The target was an EthD family reductase from Actinomycetes.

Target sequence: MIKVVAVIRRKPGLSREEFLRFWQEEHPALVLALPGLRGYRQNPAVEHRKQWPWDGSAELWFDDVRAVKAAFDSPEAGPLRAHEEHFIEALEWFLASETELLPPTPTA

Starting minibinder: QKKKKKEKKYLIDKIEDFVELLIEYMKIFAKSFKKLVKMKKKKKKGGGEEAEELEIKLEIMFKFIFKPFKRLRELLQKLAEVEKQQ

Computed backbone of the complex, before any changes:
Amino acid sequence: MIKVVAVIRRKPGLSREEFLRFWQEEHPALVLALPGLRGYRQNPAVEHRKQWPWDGSAELWFDDVRAVKAAFDSPEAGPLRAHEEHFIEALEWFLASETELLPPTPTA
Amino acid sequence: QKKKKKEKKYLIDKIEDFVELLIEYMKIFAKSFKKLVKMKKKKKKGGGEEAEELEIKLEIMFKFIFKPFKRLRELLQKLAEVEKQQ
């Protein structure tokens, strides 16, 4: 299984609240429409007095690199990219394999 | 006055963006639902792992369908307030 790891920075002039509404409320259905998507996680940067270099990261799981290409070459990627233009200034990504050494403890 | 006109244009543009988003949501939901119905017709008992996965995705998508309507109502209320101050 291959993971797309993306980091994003919001457009200038967007508040953190506005950015999170675009990303966490509007964006997920467009991502879930991608063919071959096996998992999806958003990691918003927590509020802090330190200025973070990014506003958050996203993780998307696929079976393999060919599945990633097929998803992002699909018609479903069009509305996804168009929506990103409303709130993302910068996006950088890489493909990753994952080794889980200590699983996160589930909350409650 | 000039600030008020800019705020009105901003709200109208955001309302238009939201209407476009709602249209895309309806397209995605309709396409995904048709695909699920087709998968269930081809498979008897037990469904497929693929069909079950699509059901989960549709359930998650459905939770988002009402948020755009609530947001649109909020934007329309804000626009009405701006026009009221004329």

All structures and outcomes described here were computed, not measured.

## Trial 1: Positions 24 and 28

The starting design, the first reference, received glutamine in place of Glu24, which touched target Pro79, and valine in place of Ile28, which touched target Leu30 and Ala33. The pair was predicted to bind worse. Gln24 kept its contact, but Val28 lost Leu30, suggesting that valine was too short.

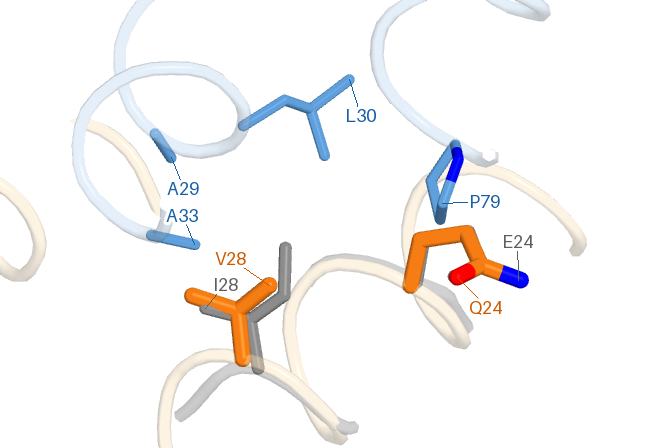
Valine for Ile28 and glutamine for Glu24 near target Leu30, Ala33 and Pro79, with old side chains gray, new ones orange and target residues blue. Each close-up shows one of several predicted models, with close polar atoms joined by dashes; some don't hold up in repeat predictions, and the text doesn't count them.

## Trial 2: Positions 53 and 61

Aspartate replaced Glu53, salt-bridged to target Arg38, and glutamine replaced Met61, which lay against target Ala29, Leu32 and Ala33. This design came out behind in the prediction. It could not be placed reliably, though a polar amide probably suited that hydrophobic patch poorly.

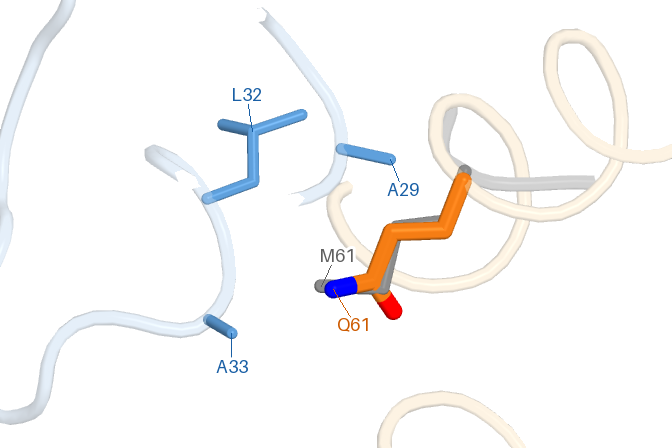
Glutamine in place of Met61, with target Ala29, Leu32 and Ala33.

## Trial 3: Positions 21 and 71

Glutamate went in place of Leu21, which contacted target Glu26, and tyrosine in place of Arg71, beside the like-charged target Arg21. The substitutions were predicted to impair binding. Tyr71 hydrogen-bonded to Arg21, while Glu21 met target Phe22 and sat near Glu26. Repulsion between the acids may have contributed, but the pose also shifted.

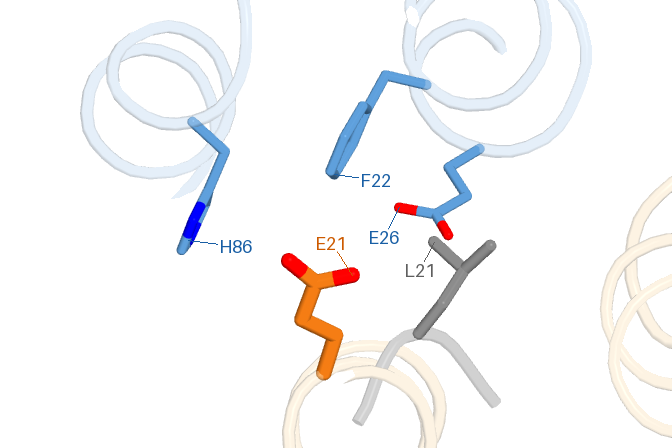
Glutamate in place of Leu21, the old binder overlaid on the new pose, with target Phe22, Glu26 and His86.

## Trial 4: Positions 53 and 64

Leucine replaced Glu53, the partner of target Arg38, and valine replaced Phe64, which rested on target Glu25 and Pro28. Predicted to bind far better, this became the reference. Leu53 lay against Arg38, Val64 met target Ala29, and binder Leu21, Lys57 and Pro68 gained contacts. Removing the bulky ring perhaps let the helices settle closer, although neither substitution was tested alone.

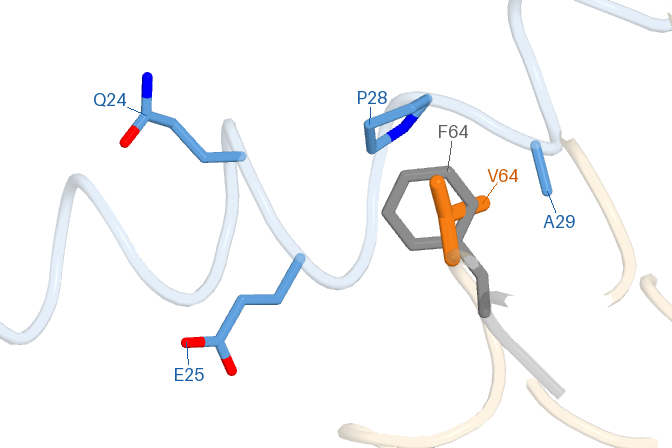
Valine in place of Phe64, with target Glu25, Pro28 and Ala29.

## Trial 5: Positions 28 and 71

Valine replaced Ile28, over target Leu30 and Ala33, and glycine replaced Arg71, which touched target Arg21 and now bridged to target Glu25 and Glu26. The prediction put this far behind. No dependable pose emerged; lost side-chain contacts and a helix loosened by glycine were plausible causes.

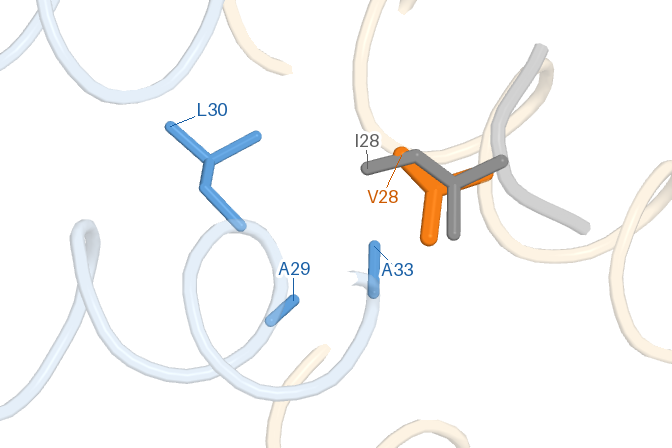
Valine in place of Ile28, with target Ala29, Leu30 and Ala33.

## Trial 6: Positions 18 and 28

Leucine took the place of Phe18, against target Glu26, and lysine that of Ile28, against target Leu30 and Ala33. Together they were predicted to be strongly deleterious. Leu18 only grazed Glu26. Lys28 kept both contacts and added target Pro79, but presumably at the cost of putting charge on a nonpolar surface.

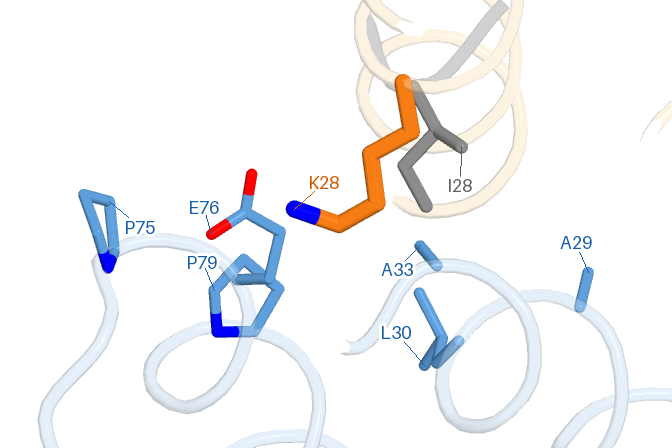
Lysine in place of Ile28, with target Leu30, Ala33 and Pro79.

## Trial 7: Positions 60 and 61

Phenylalanine replaced Ile60, which touched target Leu32, and leucine replaced Met61, which spanned target Ala29, Leu32 and Ala33. The variant was predicted to bind much worse. Phe60 added target Pro28, but Leu61 retained only Ala29, and binder Lys57, Val64 and Pro68 lost contacts. The new shapes probably seated the second helix less snugly.

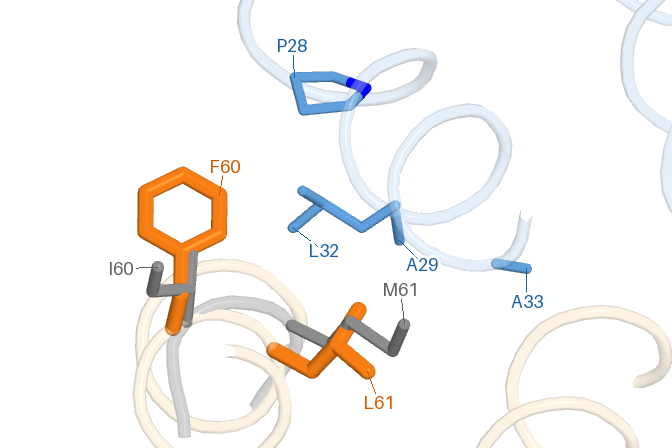
Leucine for Met61 and phenylalanine for Ile60, with target Pro28, Ala29, Leu32 and Ala33.

## Trial 8: Positions 18 and 68

Lysine went in place of Phe18, next to target Glu26, and asparagine in place of Pro68, next to target Glu25 and Glu26. The design came out ahead in the prediction and became the reference. Lys18 formed a salt bridge with Glu26, and Asn68 hydrogen-bonded to the Glu25 backbone, though binder Leu21 and Arg71 lost contacts. Either new bond could have helped, as could removing proline from a helix.

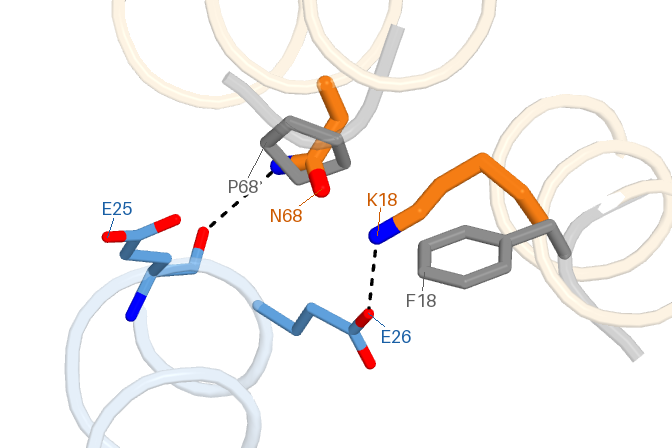
Asparagine for Pro68 and lysine for Phe18, with target Glu25 and Glu26.

## Trial 9: Positions 31 and 53

Arginine replaced Lys31, salt-bridged to target Glu76, and tyrosine replaced Leu53, against target Arg38. This combination was predicted to be deleterious. Arg31 scarcely reached Glu76, while Tyr53 stayed on Arg38. The missing bridge or the larger ring might have been responsible.

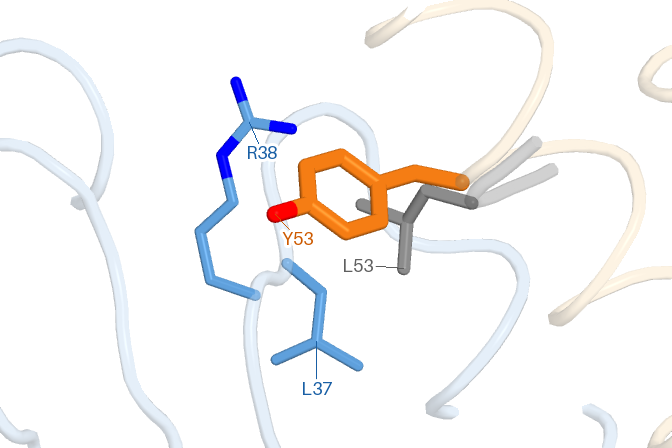
Tyrosine in place of Leu53, with target Leu37 and Arg38.

## Trial 10: Positions 25 and 36

Isoleucine replaced Tyr25, which hydrogen-bonded to the target's Glu26 backbone and touched its Glu26, Ala29 and Leu30; valine replaced Leu36, which had no consistent contact. The pair was predicted to be neutral and was not kept. Ile25 held only Ala29, but binder Arg71 regained a salt bridge to target Glu25, possibly compensating.

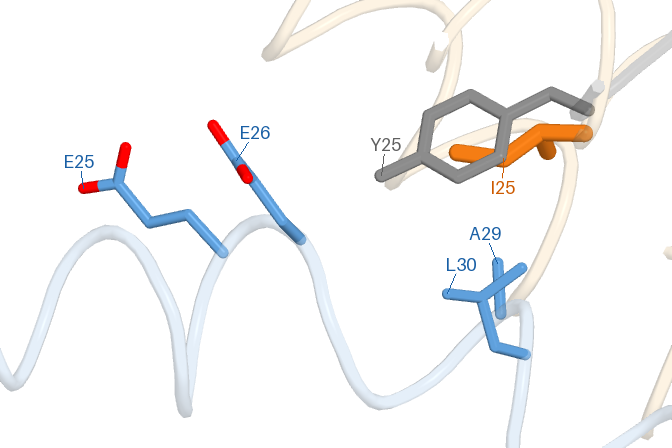
Isoleucine in place of Tyr25, with target Glu26, Ala29 and Leu30.

## Trial 11: Positions 24 and 61

Aspartate stood in for Glu24, on target Pro79, and lysine for Met61, on target Ala29, Leu32 and Ala33. They were predicted to impair binding severely. Asp24 hardly met Pro79, and Lys61 kept Ala29 and Leu32. Burying a charge against those hydrophobic residues was a likely penalty.

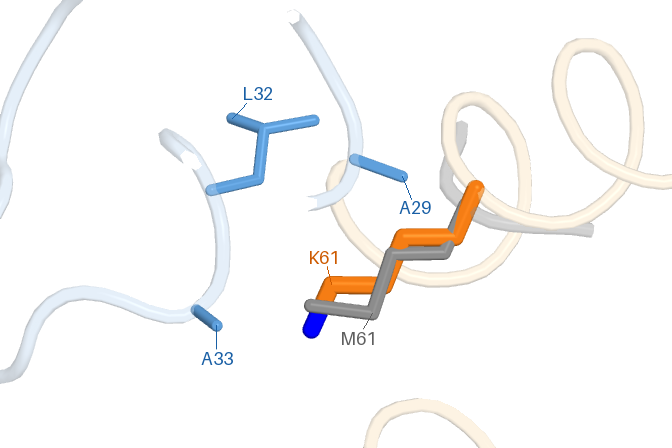
Lysine in place of Met61, with target Ala29, Leu32 and Ala33.

## Trial 12: Positions 18 and 57

Leucine replaced Lys18, paired with target Glu26, and alanine replaced Lys57, which touched target Leu37 and hydrogen-bonded to its backbone. The result came out far behind in the prediction. Leu18 made no lasting contact, Ala57 merely brushed target Leu32, and binder Glu50 lost a bridge to target Arg38. Losing these polar links probably explained the decline.

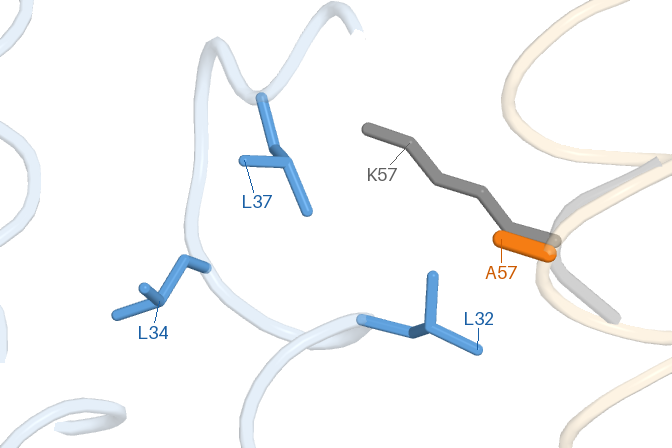
Alanine in place of Lys57, with target Leu32, Leu34 and Leu37.

## Trial 13: Positions 21 and 57

Serine went in place of Leu21, against target Glu26, and glutamine in place of Lys57, bonded to the target's Leu37 backbone. This design was predicted to bind far worse. Its pose was too uncertain to interpret, though both shorter side chains may have fallen out of reach.

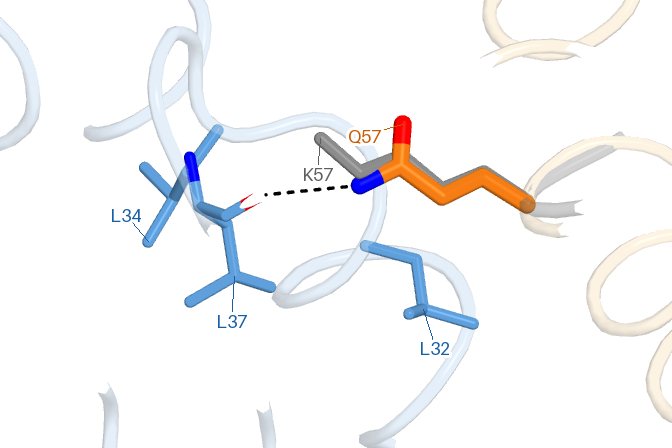
Glutamine in place of Lys57, with target Leu32, Leu34 and Leu37.

## Trial 14: Positions 49 and 53

Tyrosines replaced Glu49, then salt-bridged to target Arg38, and Leu53, which leaned on the same arginine. The substitutions were predicted to be highly deleterious. Tyr49 found no stable partner, while Tyr53 touched Arg38 and hydrogen-bonded to its backbone. That bond apparently could not offset the lost charge pair or the added bulk.

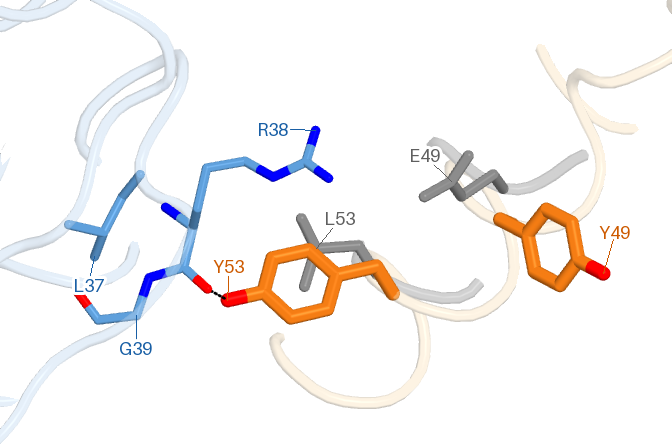
Tyrosines in place of Leu53 and Glu49, with target Leu37, Arg38 and Gly39.

## Trial 15: Positions 28 and 32

Leucine replaced Ile28, on target Leu30 and Ala33, and isoleucine replaced Ser32, which lacked a regular contact. The pair was predicted to improve binding, giving a new reference. Leu28 kept both contacts and added target Glu76, while Ile32 took over Ala33 from binder Met61. Together they probably covered the hydrophobic patch more fully.

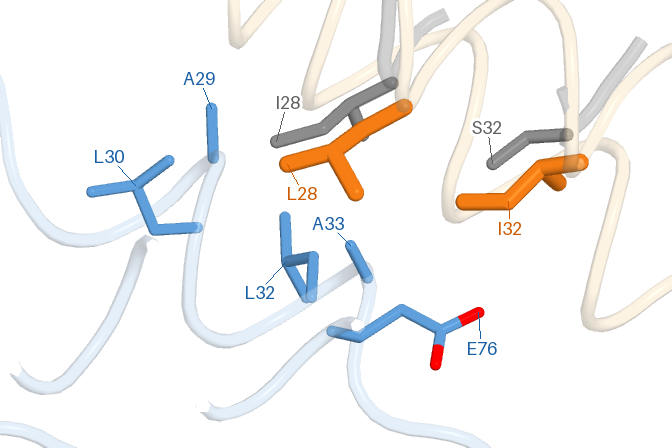
Leucine for Ile28 and isoleucine for Ser32, with target Leu30, Ala33 and Glu76.

## Trial 16: Positions 71 and 83

Histidine replaced Arg71, near target Arg21, and glutamine replaced Glu83, which had no persistent contact. The design came out about level in the prediction, so the reference stayed. His71 rested against Arg21; any relief of charge repulsion seemed to matter little.

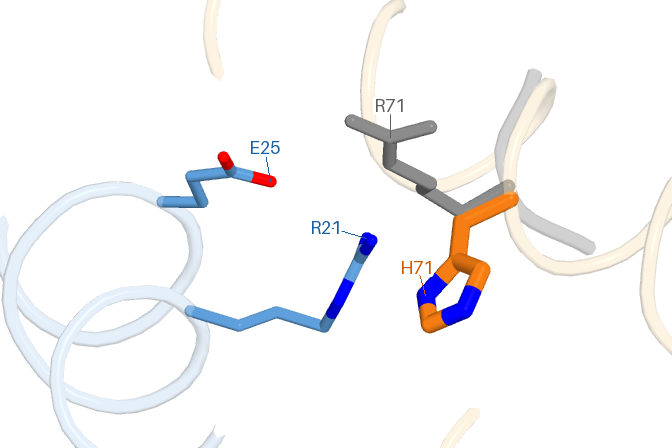
Histidine in place of Arg71, with target Arg21 and Glu25.

## The final design

The best design came from trial 15 and carried Lys18, Leu28, Ile32, Leu53, Val64 and Asn68 as its substitutions. It was predicted to bind far better than the start, with a confidently modelled interface.

Final sequence: QKKKKKEKKYLIDKIEDKVELLIEYMKLFAKIFKKLVKMKKKKKKGGGEEAELLEIKLEIMFKVIFKNFKRLRELLQKLAEVEKQQ

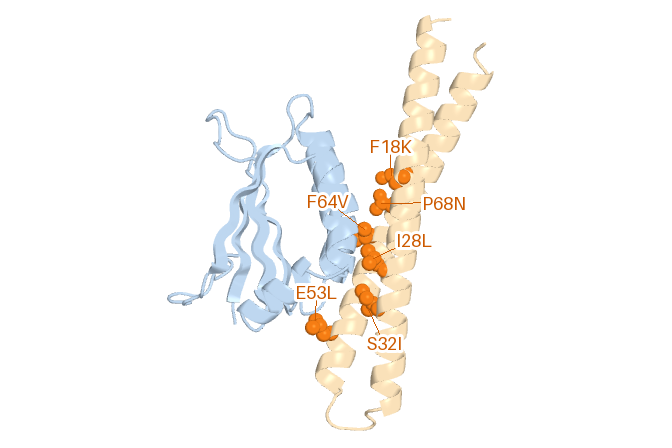
The final complex, with the target pale blue, the binder pale orange and side chains that differ from the start as orange spheres.

## What the predictions favored

The predictions favored hydrophobic cover for the target's Ala29, Leu30, Leu32 and Ala33, supplied by binder Leu28, Ile32, Ile60, a flexible Met61 and a compact Val64. Around this patch, they favored binder lysines at 18, 31 and 57, reaching target Glu26, Glu76 and the Leu37 backbone respectively. Binder Asn68 suited the target's Glu25 backbone, and leucines at 21 and 53 suited its Glu26 and Arg38. Binder position 25 tolerated isoleucine, and 71 histidine.

Because substitutions came in pairs, individual preferences remained inferences. On the binder, the predictions argued against valine or lysine at 28; glutamine, lysine or leucine at 61; glutamate or serine at 21; leucine at 18; tyrosine at 53; and shortening Lys57.